Designing a nanobody against a RelE/StbE family toxin

The target was an mRNA interferase toxin of the RelE/StbE family, from a type II toxin-antitoxin system of a Candidatus Levybacteria bacterium. The binder was a nanobody of 124 residues.

Target sequence: MNQRRKDEFEIVLPSSGKGKRELELLHRRRKRQVEKALSKLRNNPTDYTVKGIEKINEHNLGEYTIRVSKGDRIYYDVDRKNKRVLLLRAGKHDLYRLL

Starting design: QVQLQESGGGLVQAGGSLKLSCTASGLDKAIGPMGWFRQIARKKREFVASIRLFSGRTNYLDSVKGRFIISRDDAKNTLYLQMNSLKPEDTAVYYCAAGGSSGYTTDPSEYDYWGQGTQVTVSS

The two are predicted to dock like this:
């Protein structure tokens, strides 16, 4: 029963730039917590019943954010048509405080 | 491999409209944003508008909000900038840009690919 359905979302990483660097650093610092967050995104990246997933009003950060740990978040866009999640950036919650 | 070609620039009277196009080849490698920047001679390139590919979310320079509309035709691999209510201060060379990190859409250093530019001149 491991991968029997095609309803999982594909995680897409940025190919270069600041967002890629931020995500790599967070993954190294919080490996298990990042992997747990990514598993939630593969399952349902827009499920507001999952603690830590929030829709963002500030467009430059992304459509959504998911909590990785206290103070750490991943910001992302969702392509529902093709079932993809583009990870955009990662960082402390204070990037979010501009709201 | 990625090539961007702008068109649609020209001379227009203040209050008029122009629609810029940017046709991309090889774009299937680009997963980051696309955007429009403009440059007056010897000044830094100024962000005008961007669109993120996955979400369709757009961002605009404050001074063009409500006047300019960025859009994309995925079937034609073409980015557009509809420019309405043009003012003399909109006079510039307009550049199309693509690629890089989609999270930092207003920073020209985050775009990998650039067109050659198209001149827009708005007479008073």

Residues are numbered sequentially along each chain, without an antibody numbering scheme. All structures and binding effects described here were predicted by computation, and none was measured.

The site lay across the target's strands, which presented hydrophobic V12, L86 and L88 among charged D77, D79, R84 and R89. It was bordered by a loop from L13 to G17 and by helical residues including K18, E22, H59 and N60. At the start, the binder's CDR2 met the strands through R52, F54 and S55, while its CDR3 placed Y104 against the target's K18, E22 and R89. Each variant was made from the best design so far, called the working design, and compared with it.

1. F54V, applied to the starting design, yielded a tighter predicted binder. In CDR2, the phenylalanine had spread over the target's D77, D79, R84 and L86, whereas valine touched only D79 and L86. A compact side chain may have suited this spot because it covered the leucine without pressing a large nonpolar ring against so many charged groups. F54V was carried forward.

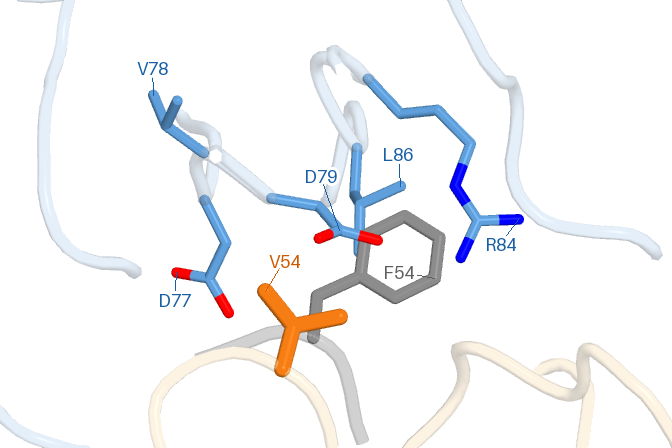
F54V beside target D77, D79, R84 and L86, with the old side chain gray, the new one orange and the target's residues blue. Dashes in these pictures mark polar contacts in a single prediction; some don't hold up in repeat predictions, and the text doesn't count them.

2. With I31L+V54L, the predicted association seemed to deteriorate. The binder's I31, in CDR1, had rested on the target's V12 and L86, and V54 on D79 and L86. The variant could not be placed reliably on the target, so its contacts were unknown. Both mutations removed a β-branched side chain near L86 and may have spoiled the fit there, but their effects could not be separated. Neither was kept.

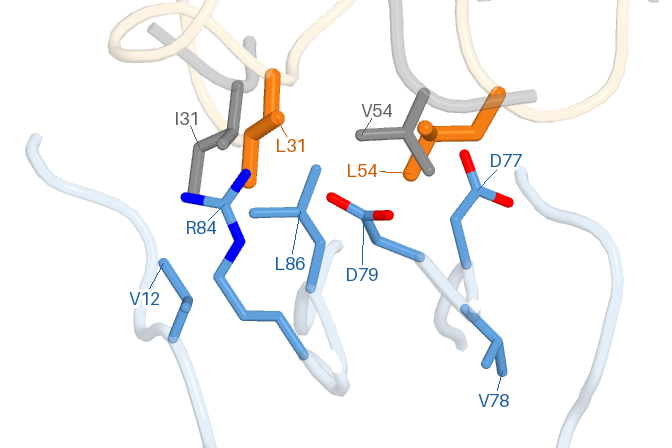
I31L+V54L near target V12, D79 and L86.

3. For R52P+Y104W, the prediction was strongly affinity-reducing. The binder's R52 had formed a salt bridge with the target's D77 and hydrogen bonds to the backbone of H59 and N60. In CDR3, Y104 had lain against the target's K18, E22 and R89, hydrogen bonding to the latter two. No dependable pose emerged for the variant. Proline lacks arginine's charge and reach, and tryptophan lacks tyrosine's hydroxyl, so either could have contributed. Both were dropped.

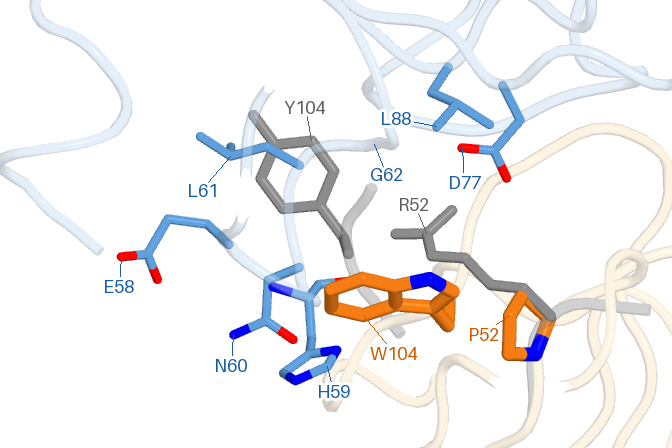
R52P+Y104W laid onto the earlier design's pose, near target H59, N60, D77 and L88.

4. Checked in silico, S55A+S101P looked like an upgrade. Binder position 55 lay against the target's E63 as either serine or alanine. In CDR3, S101 had made no consistent contact, while proline settled on the target's L86. Elsewhere, binder R52 lost its bond to the backbone of target N60, and binder R57 let go of target I56 and E63. The added nonpolar contact may have outweighed these losses, though neither mutation was tried alone. Both joined the working design.

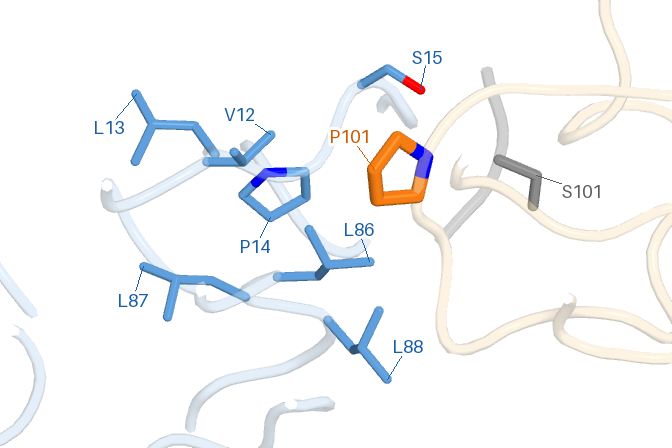
S101P near target V12, P14, L86 and L88, with the old binder laid onto the new pose.

5. Variant S102P showed a large loss in predicted affinity. The serine, in CDR3, had only grazed the target's L88, yet its replacement left the binder without a trustworthy pose. Such a light contact did not explain the loss. Proline restricts the backbone and removes its amide hydrogen, so it may have prevented the loop from taking the shape it needed. S102 stayed.

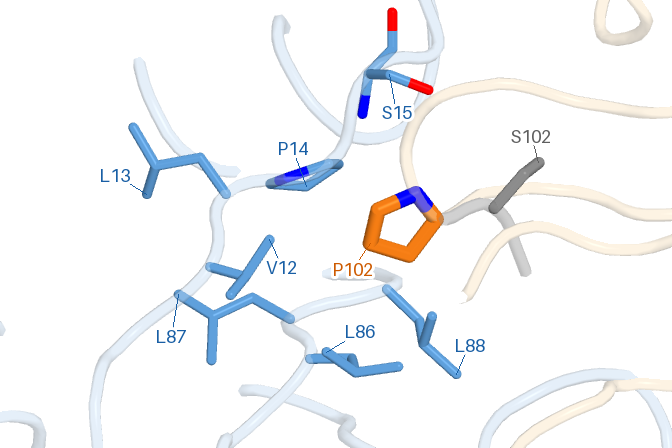
S102P laid onto the earlier design's pose, near target P14, S15 and L88.

6. Y104P yielded a much looser predicted binder. The tyrosine had rested against the target's K18, E22 and R89 and hydrogen bonded to E22. With proline, the docking became uncertain. A tyrosine ring can lie along the nonpolar stems of lysine and arginine while its hydroxyl reaches a carboxylate, and proline presumably could replace neither function. The mutation was discarded.

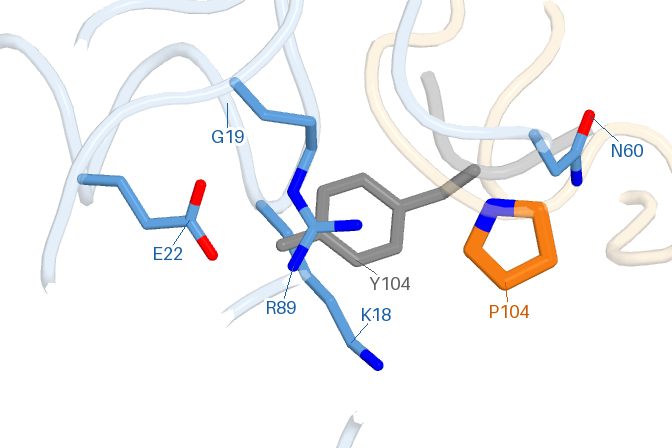
Y104P beside target K18, E22 and R89.

7. With Y104R, the modelled association seemed to deteriorate sharply. Arginine still lay along the target's K18 and R89, but it brought a positive charge close to both and lacked the tyrosine's contact with E22. Binder R57 gained a contact with target H59, while binder I31 lost one with target R84. Charge repulsion and the missing hydrogen bond were the likely costs, and Y104 was retained.

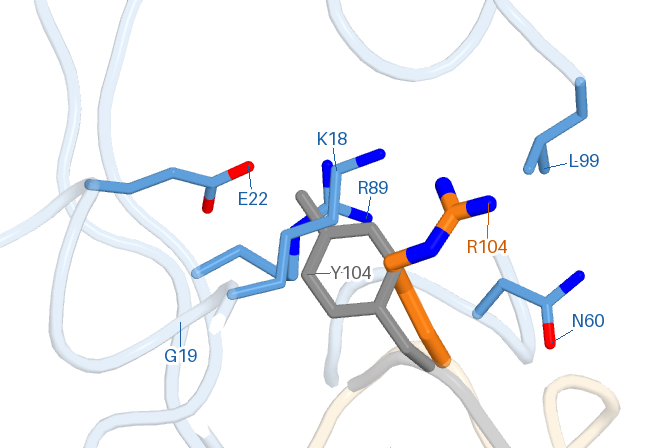
Y104R among target K18, E22, N60 and R89.

8. G103L was predicted to be affinity-reducing. The glycine, in CDR3, had brushed the target's N60, L88 and R89, and leucine made fuller contact with L61, L88 and R89. Binder R52 and R57 found new hydrogen bonds to the target's backbone, but R52 left L88, and binder D107 lost its salt bridge with target K18. The extra bulk seemed to have rearranged the interface at a net cost, so glycine stayed.

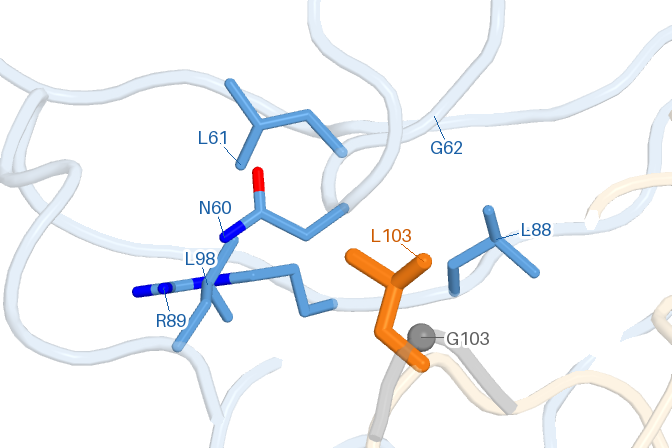
G103L near target N60, L61, L88 and R89.

9. In silico, R52L looked like a downgrade. The arginine had bridged to the target's D77, hydrogen bonded to the backbone of H59 and leaned on L88. Leucine, shorter and uncharged, only skimmed D77. Binder R57 took over the salt bridge and touched target G62, but this apparently did not make up for everything R52 had supplied. R52 remained.

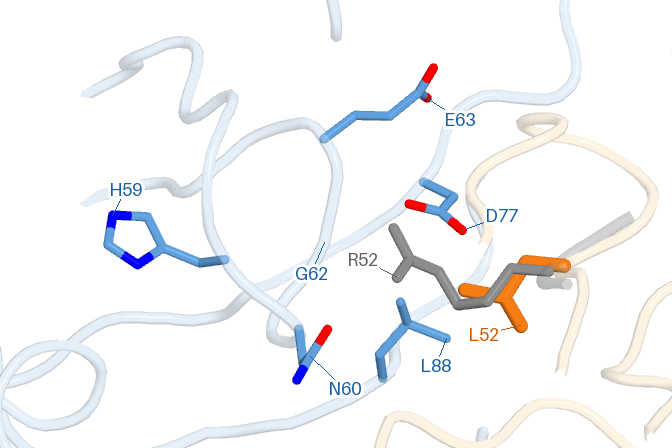
R52L near target H59, D77 and L88.

10. Variant S102G+E110D showed a large drop in computed affinity. Glycine exchanged the serine's light touch on the target's L88 for a backbone-to-backbone hydrogen bond with G19. Binder position 110, also in CDR3, stayed at the fringe of the target's S16, G17 and K18. Meanwhile, binder Y104 lost its hold on target E22, and binder I31 left target R84. A more flexible loop may have let the tyrosine slip, though the loss could not be assigned to either mutation. Neither was adopted.

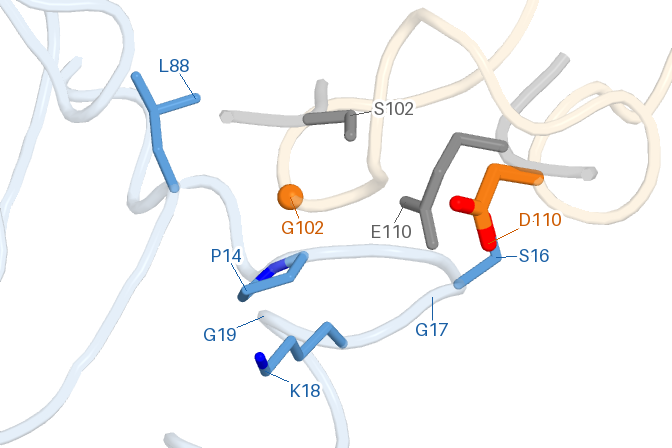
S102G+E110D near target S16, G17, K18, G19 and L88.

11. P101N, applied to the working design, yielded a tighter predicted binder. Proline had simply rested on the target's L86. The asparagine side chain hydrogen bonded to the target's backbone at V12, L13 and L87, and the residue also lay against P14 and bonded to S15 through its own backbone. An amide both donates and accepts hydrogen bonds, which probably suited the backbone groups exposed where the target's strand ran into its loop. N101 was carried forward.

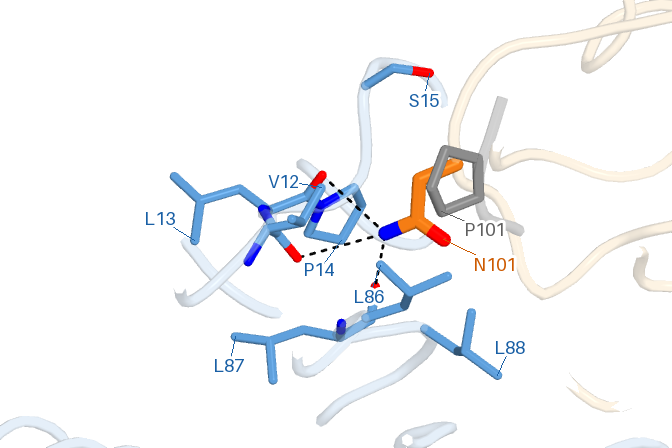
P101N among target V12, L13, P14, S15 and L87.

12. With V54L, now on its own, the predicted association seemed to weaken. Leucine touched the target's D79 and L86 just as valine had, so the contacts did not explain the difference. Since valine had also outperformed phenylalanine, the position appeared to prefer a short, branched side chain. V54 was kept.

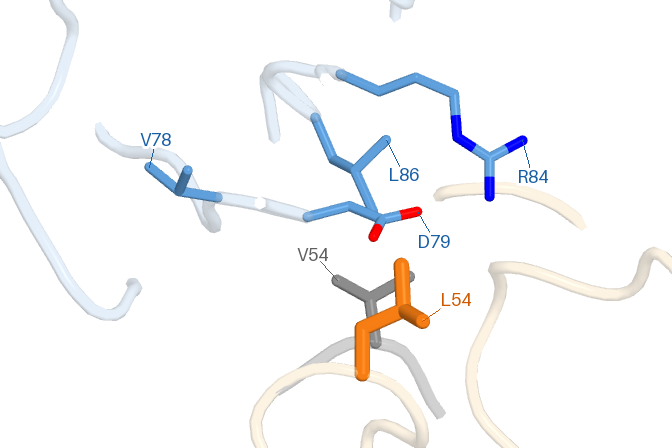
V54L beside target D79, R84 and L86.

13. S102P, this time next to N101, was predicted to be strongly affinity-reducing. Proline grazed the target's L88 much as serine had. However, binder N101 lost its contact with target P14, its hydrogen bond to the backbone of L13 and its backbone pairing with S15. This supported the inference that position 102 mattered by shaping the loop and positioning its neighbors. Serine stayed.

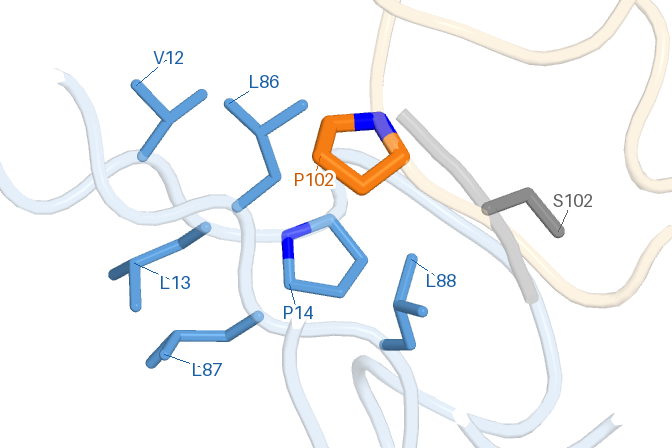
S102P near target L13, P14 and L88.

14. Checked in silico, Y104D looked like a severe downgrade. Aspartate formed a salt bridge with the target's K18, but gave up the tyrosine's broad contact with K18, G19, E22 and R89 and its hydrogen bonds to E22 and R89. Binder D112 gained a bond to target S16, while binder N101 lost its bonds to S15 and R52 left L88. With both charges having fared badly here, the site seemed to need tyrosine's ring and hydroxyl more than a charged partner. Y104 remained.

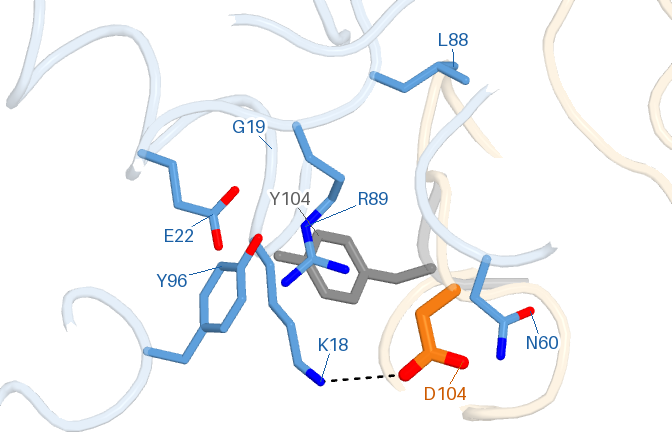
Y104D among target K18, G19, E22 and R89.

15. Variant R57K showed essentially no change in predicted affinity. In CDR2, both arginine and lysine lay against the target's H59, a contact that apparently did not require the guanidinium group. The working design kept R57.

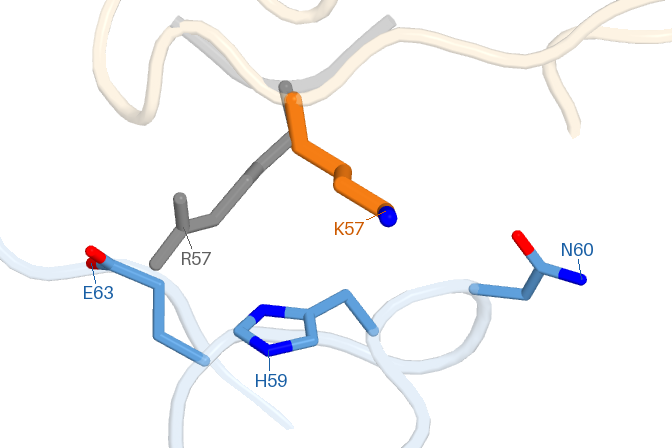
R57K near target H59, N60 and E63.

16. G99R yielded a far looser predicted binder. The glycine, in CDR3, had made no lasting contact, and arginine only just reached the target's S16 and G17. Binder Y104 lost target K18 and its hydrogen bond to E22, touching N60 instead. Binder N101 traded target P14 for V12, and S102 bonded to the backbone of target S16. The large side chain probably displaced the loop, and G99 was retained.

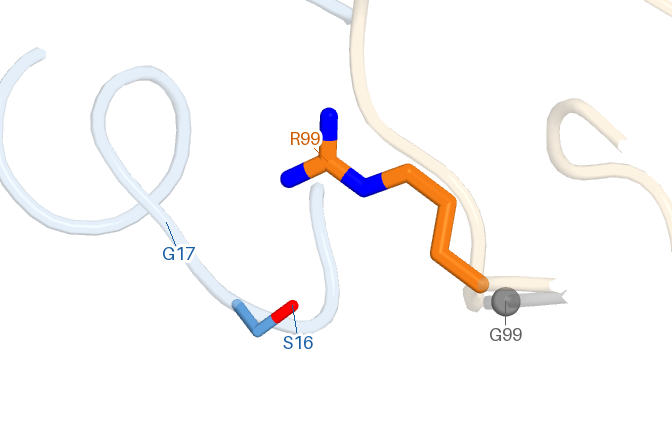
G99R beside target S16 and G17.

The best design overall was variant 11, which differed from the start by F54V+S55A+S101N. It was predicted to bind far better than the starting design, although its modelled interface was only moderately certain.

Final design: QVQLQESGGGLVQAGGSLKLSCTASGLDKAIGPMGWFRQIARKKREFVASIRLVAGRTNYLDSVKGRFIISRDDAKNTLYLQMNSLKPEDTAVYYCAAGGNSGYTTDPSEYDYWGQGTQVTVSS

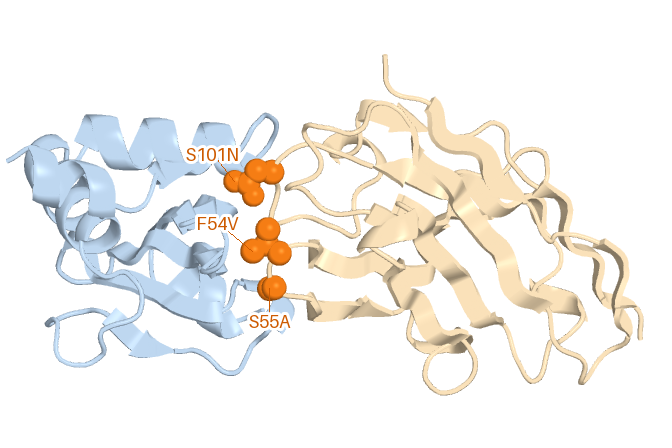
The whole final complex, with the target pale blue, the binder pale orange and the side chains that differ from the start as orange spheres.

For this target, the predictions favored an interface carried by binder positions 52, 101 and 104. Position 52 needed arginine's length and charge to link the target's D77, L88 and H59 backbone. Position 101 did best with an amide that could bond to the target's backbone around V12, L13 and L87. Position 104 needed tyrosine, with its ring along the target's K18 and R89 and its hydroxyl available to E22. In support, the predictions favored compact valine at 54 over the target's L86, with I31 alongside, and accepted alanine at 55 and either arginine or lysine at 57. They argued against larger side chains at 54, charge or proline at 104, proline at 102, and bulk in place of G99 or G103, where new contacts came at the expense of established ones.